Client: The target is L-threonylcarbamoyladenylate synthase from a Bdellovibrionales bacterium: MAAIYSVADPHLWDVLGKYDLKRTIWVSPTDTVYGFGTACSNPDGLSRIQKLKRIGSQPAIALVASSAQATQVATITPSQRSLLDRYWPGPISFVLPRLGGTGTVALRYPDDAFLQKLLEAVGEPIYSTSCNRHGDSPVESAVEACSLFPEGVDFFIDGGLVQNLTPSTLVDLTAHTPKVLRRGATSFD

The starting minibinder is: SYRYSVLLKADDDEAAELEDPDGKRHEIGAGKYKLLKYQRDDPDASPLKFKVKSGRVQIRIYRYPA

Predicted structure:
């Protein structure tokens, strides 16, 4: 039977500490929906998630434990850093140039106690993407995730039912002027 | 009231069949998972009982406020 752990378990972090969190994939609650997760330093983990979702598309959002940690995955100017600090932690994601390469990455520093502990336990940014089959709505529980993806996920974290699916606000900072790409839970201005 | 998610798993080498609390039969292929959902207003008055008819099934029951 697949490994499902509760956010309410006082021993949760001891149990998770027995995994190599930099080489695993999981499903957990997030500040928005249930999502797959893996360390940003784990490209094999991201590839496993993409295969489970049956998509070839590129990347999940990067969750960070601070605006400072965001510099591990993105190029951030001082003016951009000041802007991040005005809105983070919170339900707003920013698109920035990817560190050390071409392209972009979307980042969020979530205002969510569970995710902040998970980021601390992993010790680096986490790729996160909705837990769903292609074309479907995200799962509402870890148990539903387990029924859909019983193999290929190292563990599931049960945070109860998640039915409020308000997305984060998404803002593109790669151009001269910030551009709102998706209007979500918080206003940008 | 409460919502229940019941995760069932048949053994890897043998399919299973069980009867749910409502008298309905369910088949689970060898090594497969099945999710059943129920809602009950008073869990103490009517506990969820399952009868395994054939094979072997691991059963996990998760309860959520509705």
């Amino acid at each position: 039977m697949a490994a499902i752990y509760s956010v309410a378990d006082p021993h949760l972090w001891d149990v998770l500490g027995k995994y190599d969190l930099k080489r695993t994939i999981w499903v957990s609650p997030t500040d928005t929906v249930y999502g797959f997760g893996t360390a940003c330093s784990n490209p094999d983990g991201l590839s496993r998630i993409q295969k489970l979702k049956r998509i070839g598309s590129q990347p999940a959002i990067a969750l960070v434990a601070s605006s400072a940690q965001a510099t591990q995955v993105a190029t951030i100017t001082p003016s951009q850093r000041s802007l991040l600090d005005r809105y983070w932690p919170g339900p707003i994601s920013f698109v920035l140039p990817r560190l050390g390469g071409t392209g972009t990455v979307a980042l969020r520093y979530p205002d969510d106690a569970f995710l902040q502990k998970l980021l601390e336990a992993v010790g680096e940014p986490i790729y996160s993407t909705s837990c769903n089959r292609h074309g479907d709505s995200p799962v509402e529980s870890a148990v539903e995730a387990c029924s859909l993806f019983p193999e290929g996920v190292d563990f599931f974290i049960d945070g109860g039912l998640v039915q409020n699916l308000t997305p984060s606000t998404l803002v593109d900072l790669t151009a001269h002027t910030p551009k709102v790409l998706r209007r979500g839970a918080t206003s940008f201005d | 009231s409460y919502r229940y998610s019941v995760l069932l798993k048949a053994d890897d080498d043998e399919a299973a069949e069980l009867e749910d609390p409502d008298g309905k039969r369910h088949e689970i292929g060898a090594g497969k998972y099945k999710l059943l959902k129920y809602q009950r207003d008073d869990p103490d008055a009517s506990p969820l009982k399952f009868k395994v008819k054939s094979g072997r099934v691991q059963i996990r029951i998760y309860r959520y406020p509705a």

Where do they meet?

Consultant: One face of the binder's sheet covers the target's helix residues V143, E144, C146 and S147, its N-terminal M1 and A2, and nearby E140, P150, D158, G160 and L161. All structures and outcomes here are computed predictions, plausible but unverified by measurement.

Client: Taking this binder as the template, do the replacements L35E, R60H, Y62F and Y64N together make it stickier?

Consultant: No, it is predicted to be less sticky. In the template, L35 rests against target E144, R60 hydrogen-bonds to A2's backbone, Y62 covers V143, and Y64 hydrogen-bonds to D158. The variant has no reliable placement, so its contacts are unknown and no single replacement can be blamed.

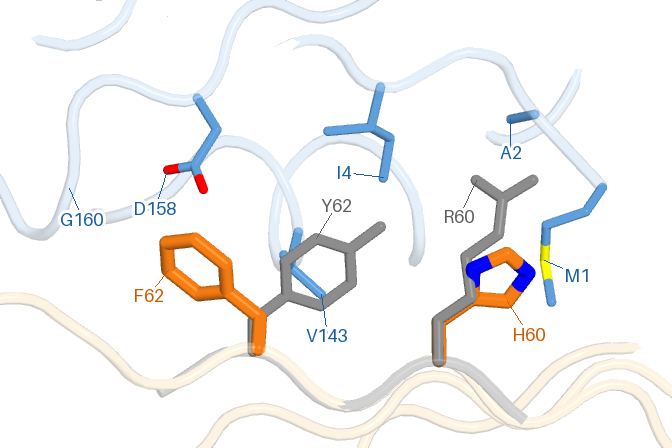
Y62F and R60H overlaid on the template's pose near target M1, A2 and V143, with old side chains gray, new ones orange and target residues blue. Throughout, dashed lines are the polar contacts of just the one model drawn; the text counts only contacts that most of the models share.

Client: Is the I59F variant a poorer binder than the template?

Consultant: Yes, poorer in the model. Binder I59 has no lasting target contact, yet phenylalanine leaves the docking uncertain. Contacts don't explain this; perhaps the larger ring disturbs the binder's own packing.

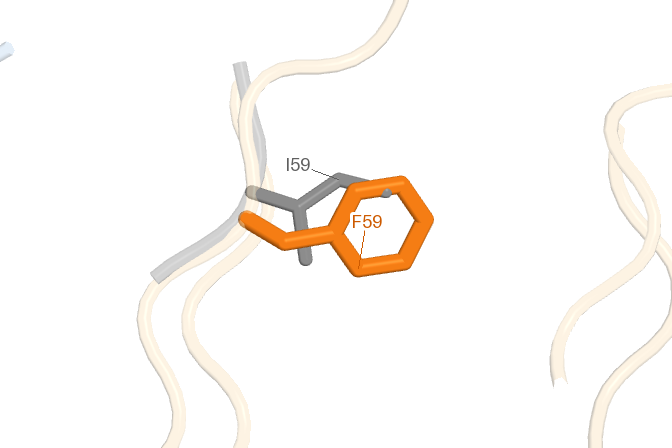
I59F, with no target residue close enough to draw.

Client: Claim: the L35V variant and the template bind about equally. True or false?

Consultant: False; the variant is expected to bind worse. Binder L35 lies against target E144, and with valine no dependable pose emerges. The shorter side chain may not reach the glutamate's hydrocarbon stem.

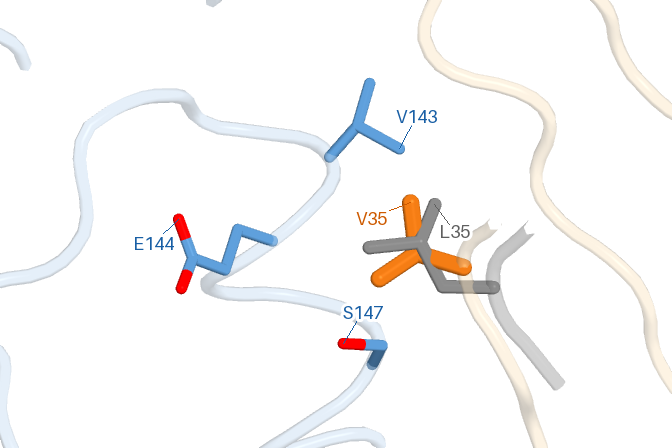
L35V beside target V143, E144 and S147.

Client: Is binding diminished with R3K, L7H, Y33I and Y62H?

Consultant: Yes, predicted binding is greatly diminished. Binder R3 forms a salt bridge with target E140, L7 and Y62 cover V143, and Y33 touches M1, C146 and P150. The variant's position is unresolved. Polar histidines may suit V143 poorly, though the replacements can't be separated.

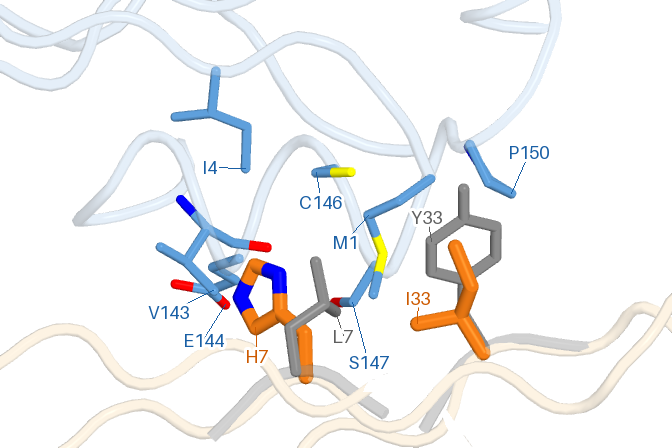
L7H and Y33I overlaid on the template's pose near target M1, V143, C146 and P150.

Client: Do Y33G and Q58M make the binder stickier?

Consultant: No, far less sticky by prediction. Binder Y33 and Q58 both touch target M1, and Y33 also hydrogen-bonds to A2's backbone. No trustworthy complex remains. Glycine removes the ring and tends to destabilize strands, but Q58M may contribute too.

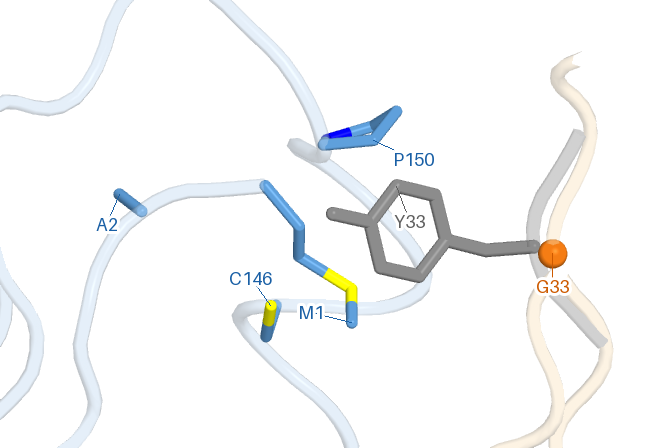
Y33G near target M1, A2, C146 and P150.

Client: Is the variant with L7F and Y64W a poorer binder?

Consultant: Yes, the model makes it much poorer. Binder L7 fits against target V143, C146 and S147, while Y64 lies over G160 and L161. The variant finds no clear seat. Either larger side chain could crowd the site, and tryptophan lacks the hydroxyl that probably bonds to D158.

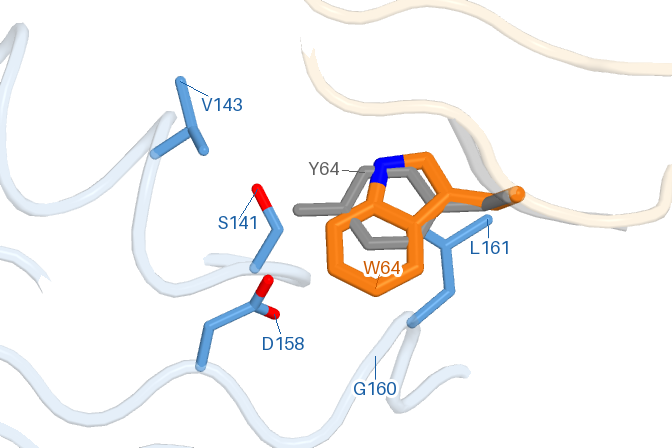
Y64W overlaid on the template's pose near target D158, G160 and L161.

Client: Claim: Y64R alone leaves binding about equal. True or false?

Consultant: False; predicted binding is far worse. Arginine might seem a natural partner for target D158, but the docking becomes unreliable. I infer that tyrosine's combination matters: a flat ring against G160 and L161, holding a hydrogen-bond donor at the right distance.

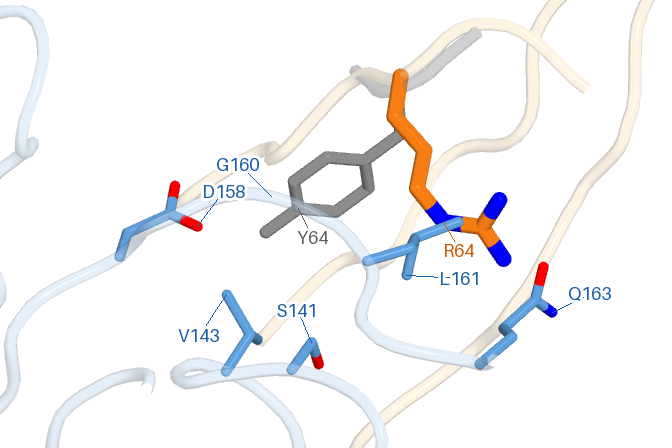
Y64R overlaid on the template's pose near target D158, G160 and L161.

Client: Is binding diminished with L7Y, Q58Y, Y62F and Y64M?

Consultant: Yes, sharply diminished in the prediction. These binder positions normally meet the target's helix, M1 and D158, but the variant can't be placed with confidence. Methionine can't reproduce Y64's hydrogen bond, and the new tyrosines add bulk; their separate effects are unknown.

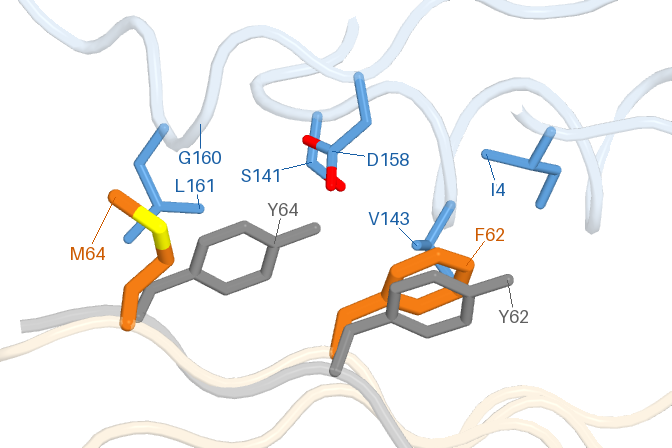
Y64M and Y62F overlaid on the template's pose near target I4, V143 and D158.

Client: Do P47K and Y62F make the binder stickier?

Consultant: Yes, it is predicted to be stickier, and both enter the template. Binder Y62 touches target V143, whereas F62 reaches I4 as well. Elsewhere, binder R60 gains contact with I4, and K37 forms a salt bridge with E140. Dropping the hydroxyl plausibly suits this nonpolar patch. Loop position 47 makes no consistent contact either way, but an indirect contribution is possible.

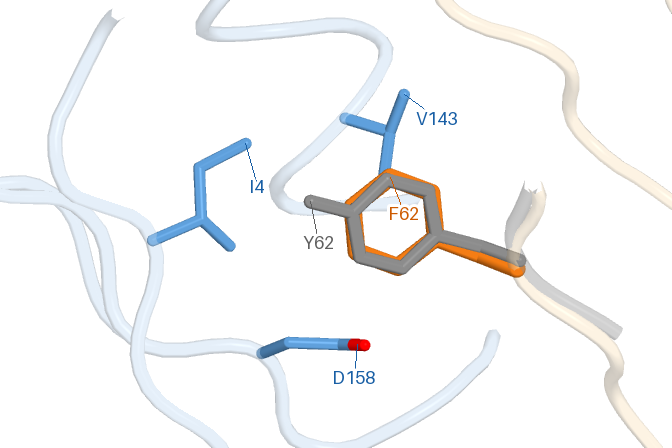
Y62F beside target I4, V143 and D158.

Client: Is the variant with R3M, Y4F, K51R and A66L a poorer binder than this new template?

Consultant: No, it is modelled as a better binder, and all four carry forward. Binder M3 keeps R3's contact with target L161, and L66 grazes L161, where A66 has no stable contact. Positions 4 and 51 stay out of the interface. The salt bridges from R3 and K37 to E140 both vanish, so they appear dispensable. Nonpolar company for L161 may help, though no replacement is isolated.

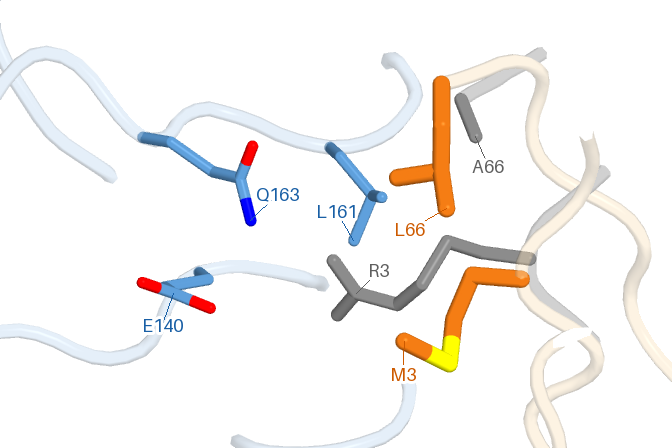
R3M and A66L near target E140, L161 and Q163.

Client: Claim: the F62L variant and the template bind about equally. True or false?

Consultant: False; the variant is expected to bind far worse. Binder F62 spans target I4 and V143, while leucine yields no convincing pose. Being hydrophobic seems insufficient here: tyrosine and phenylalanine share a broad, flat ring that leucine lacks.

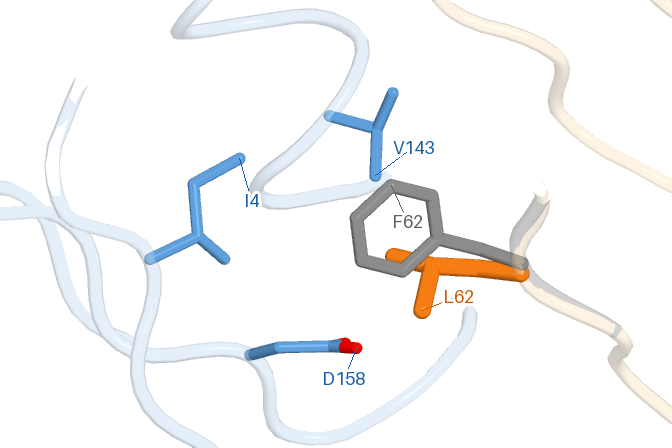
F62L overlaid on the template's pose near target I4, V143 and D158.

Client: Is binding diminished with K37R and L66I?

Consultant: Yes, computed binding is greatly diminished. Binder K37 only brushes target E144, whereas R37 forms a salt bridge with it. I66 skims L161 just as L66 does. These contacts don't account for the loss, and an added salt bridge evidently guarantees nothing.

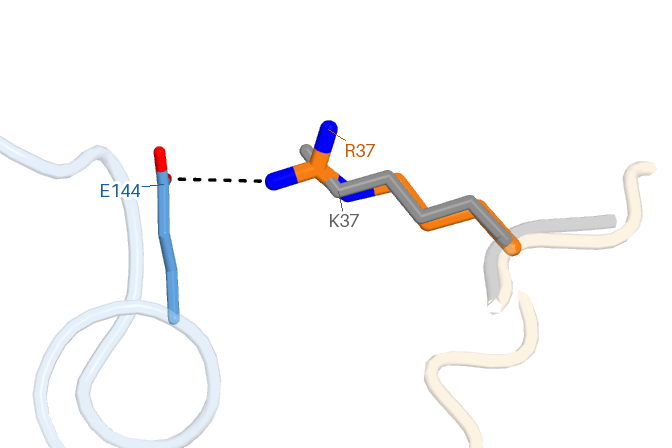
K37R beside target E144.

Client: Does S5L make the binder stickier?

Consultant: Yes, far stickier in the prediction, and it joins the template. Binder position 5 touches target V143 both before and after. Replacing a small, polar serine with leucine probably buries that valine more fully. A contact can improve greatly without changing partners.

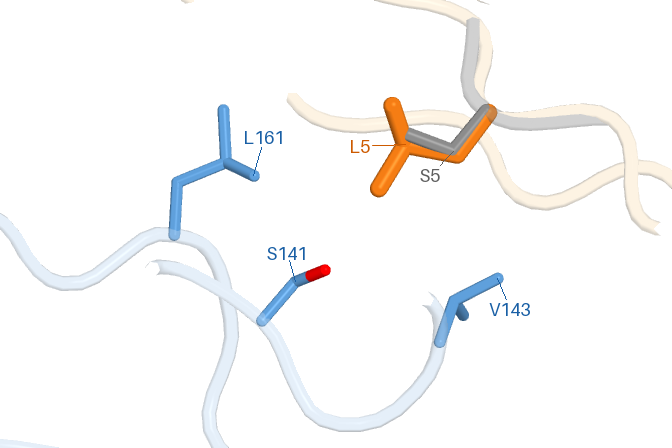
S5L beside target S141, V143 and L161.

Client: Is the variant with Y33K, L35S, R60F and Y64H a poorer binder?

Consultant: Yes, much poorer according to the model. Binder Y33 now rests on target M1, S147 and P150, L35 on E144, and R60 and Y64 hydrogen-bond to A2 and D158. The variant has no settled pose. Lost packing and lost hydrogen bonds could each contribute.

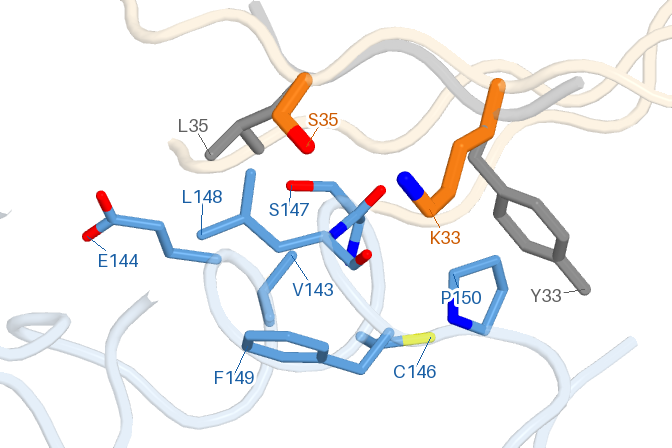
Y33K and L35S overlaid on the template's pose near target E144, S147 and P150.

Client: Claim: the R60V variant and the template bind about equally. True or false?

Consultant: False; predicted binding is worse. Binder V60 still touches target M1, but R60's hydrogen bond to the A2 backbone is gone. Valine's side chain has no donor, which probably explains the decline.

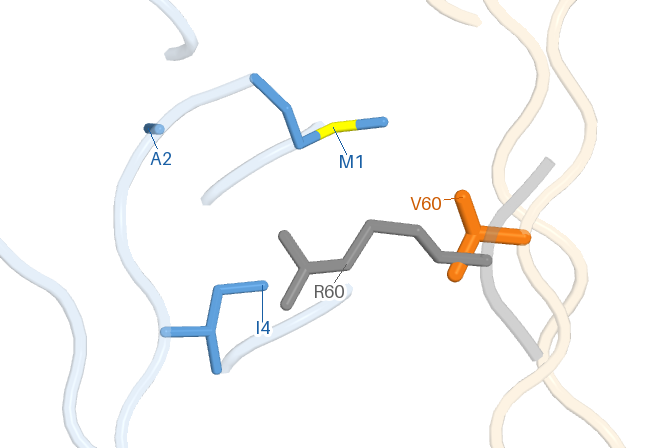
R60V near target M1, A2 and I4.

Client: Which design is best overall?

Consultant: The template carrying R3M, Y4F, S5L, P47K, K51R, Y62F and A66L, which is predicted to bind far better than the starting design, with a confidently modelled interface: SYMFLVLLKADDDEAAELEDPDGKRHEIGAGKYKLLKYQRDDPDASKLKFRVKSGRVQIRIFRYPL

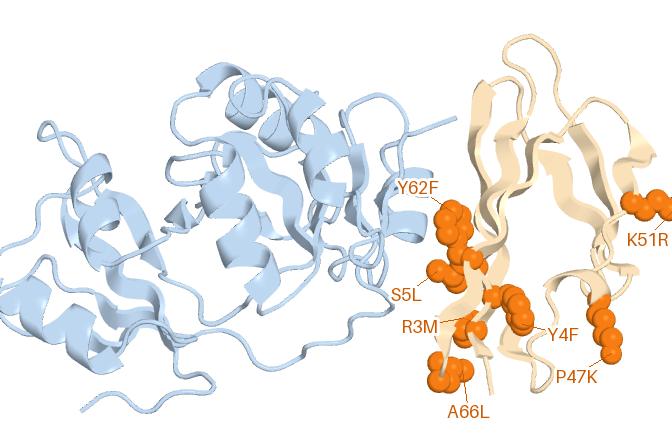
The final complex, with the target pale blue, the binder pale orange and side chains that differ from the start as orange spheres.

Client: What does this target want from a binder?

Consultant: The predictions favor nonpolar cover for target V143, from binder L5, L7 and an aromatic F62 that also reaches I4. Around that center, they favor R60 hydrogen-bonding to A2's backbone, leucine at 35 against E144, and Y64 bonding to D158 while lying over G160 and L161. Binder M3 also meets L161, while K9, Y33 and Q58 surround target M1. The case for L7, Y33 and Q58 is less direct, since they change only alongside other positions, and K9 is untested.

The predictions argue against shortening L35, losing the ring at 62, removing the donor at 60, trading Y64 for arginine, or putting phenylalanine at 59. They favor well-fitted packing and the hydrogen bonds to A2 and D158 over pursuing salt bridges with the target's E140 or E144.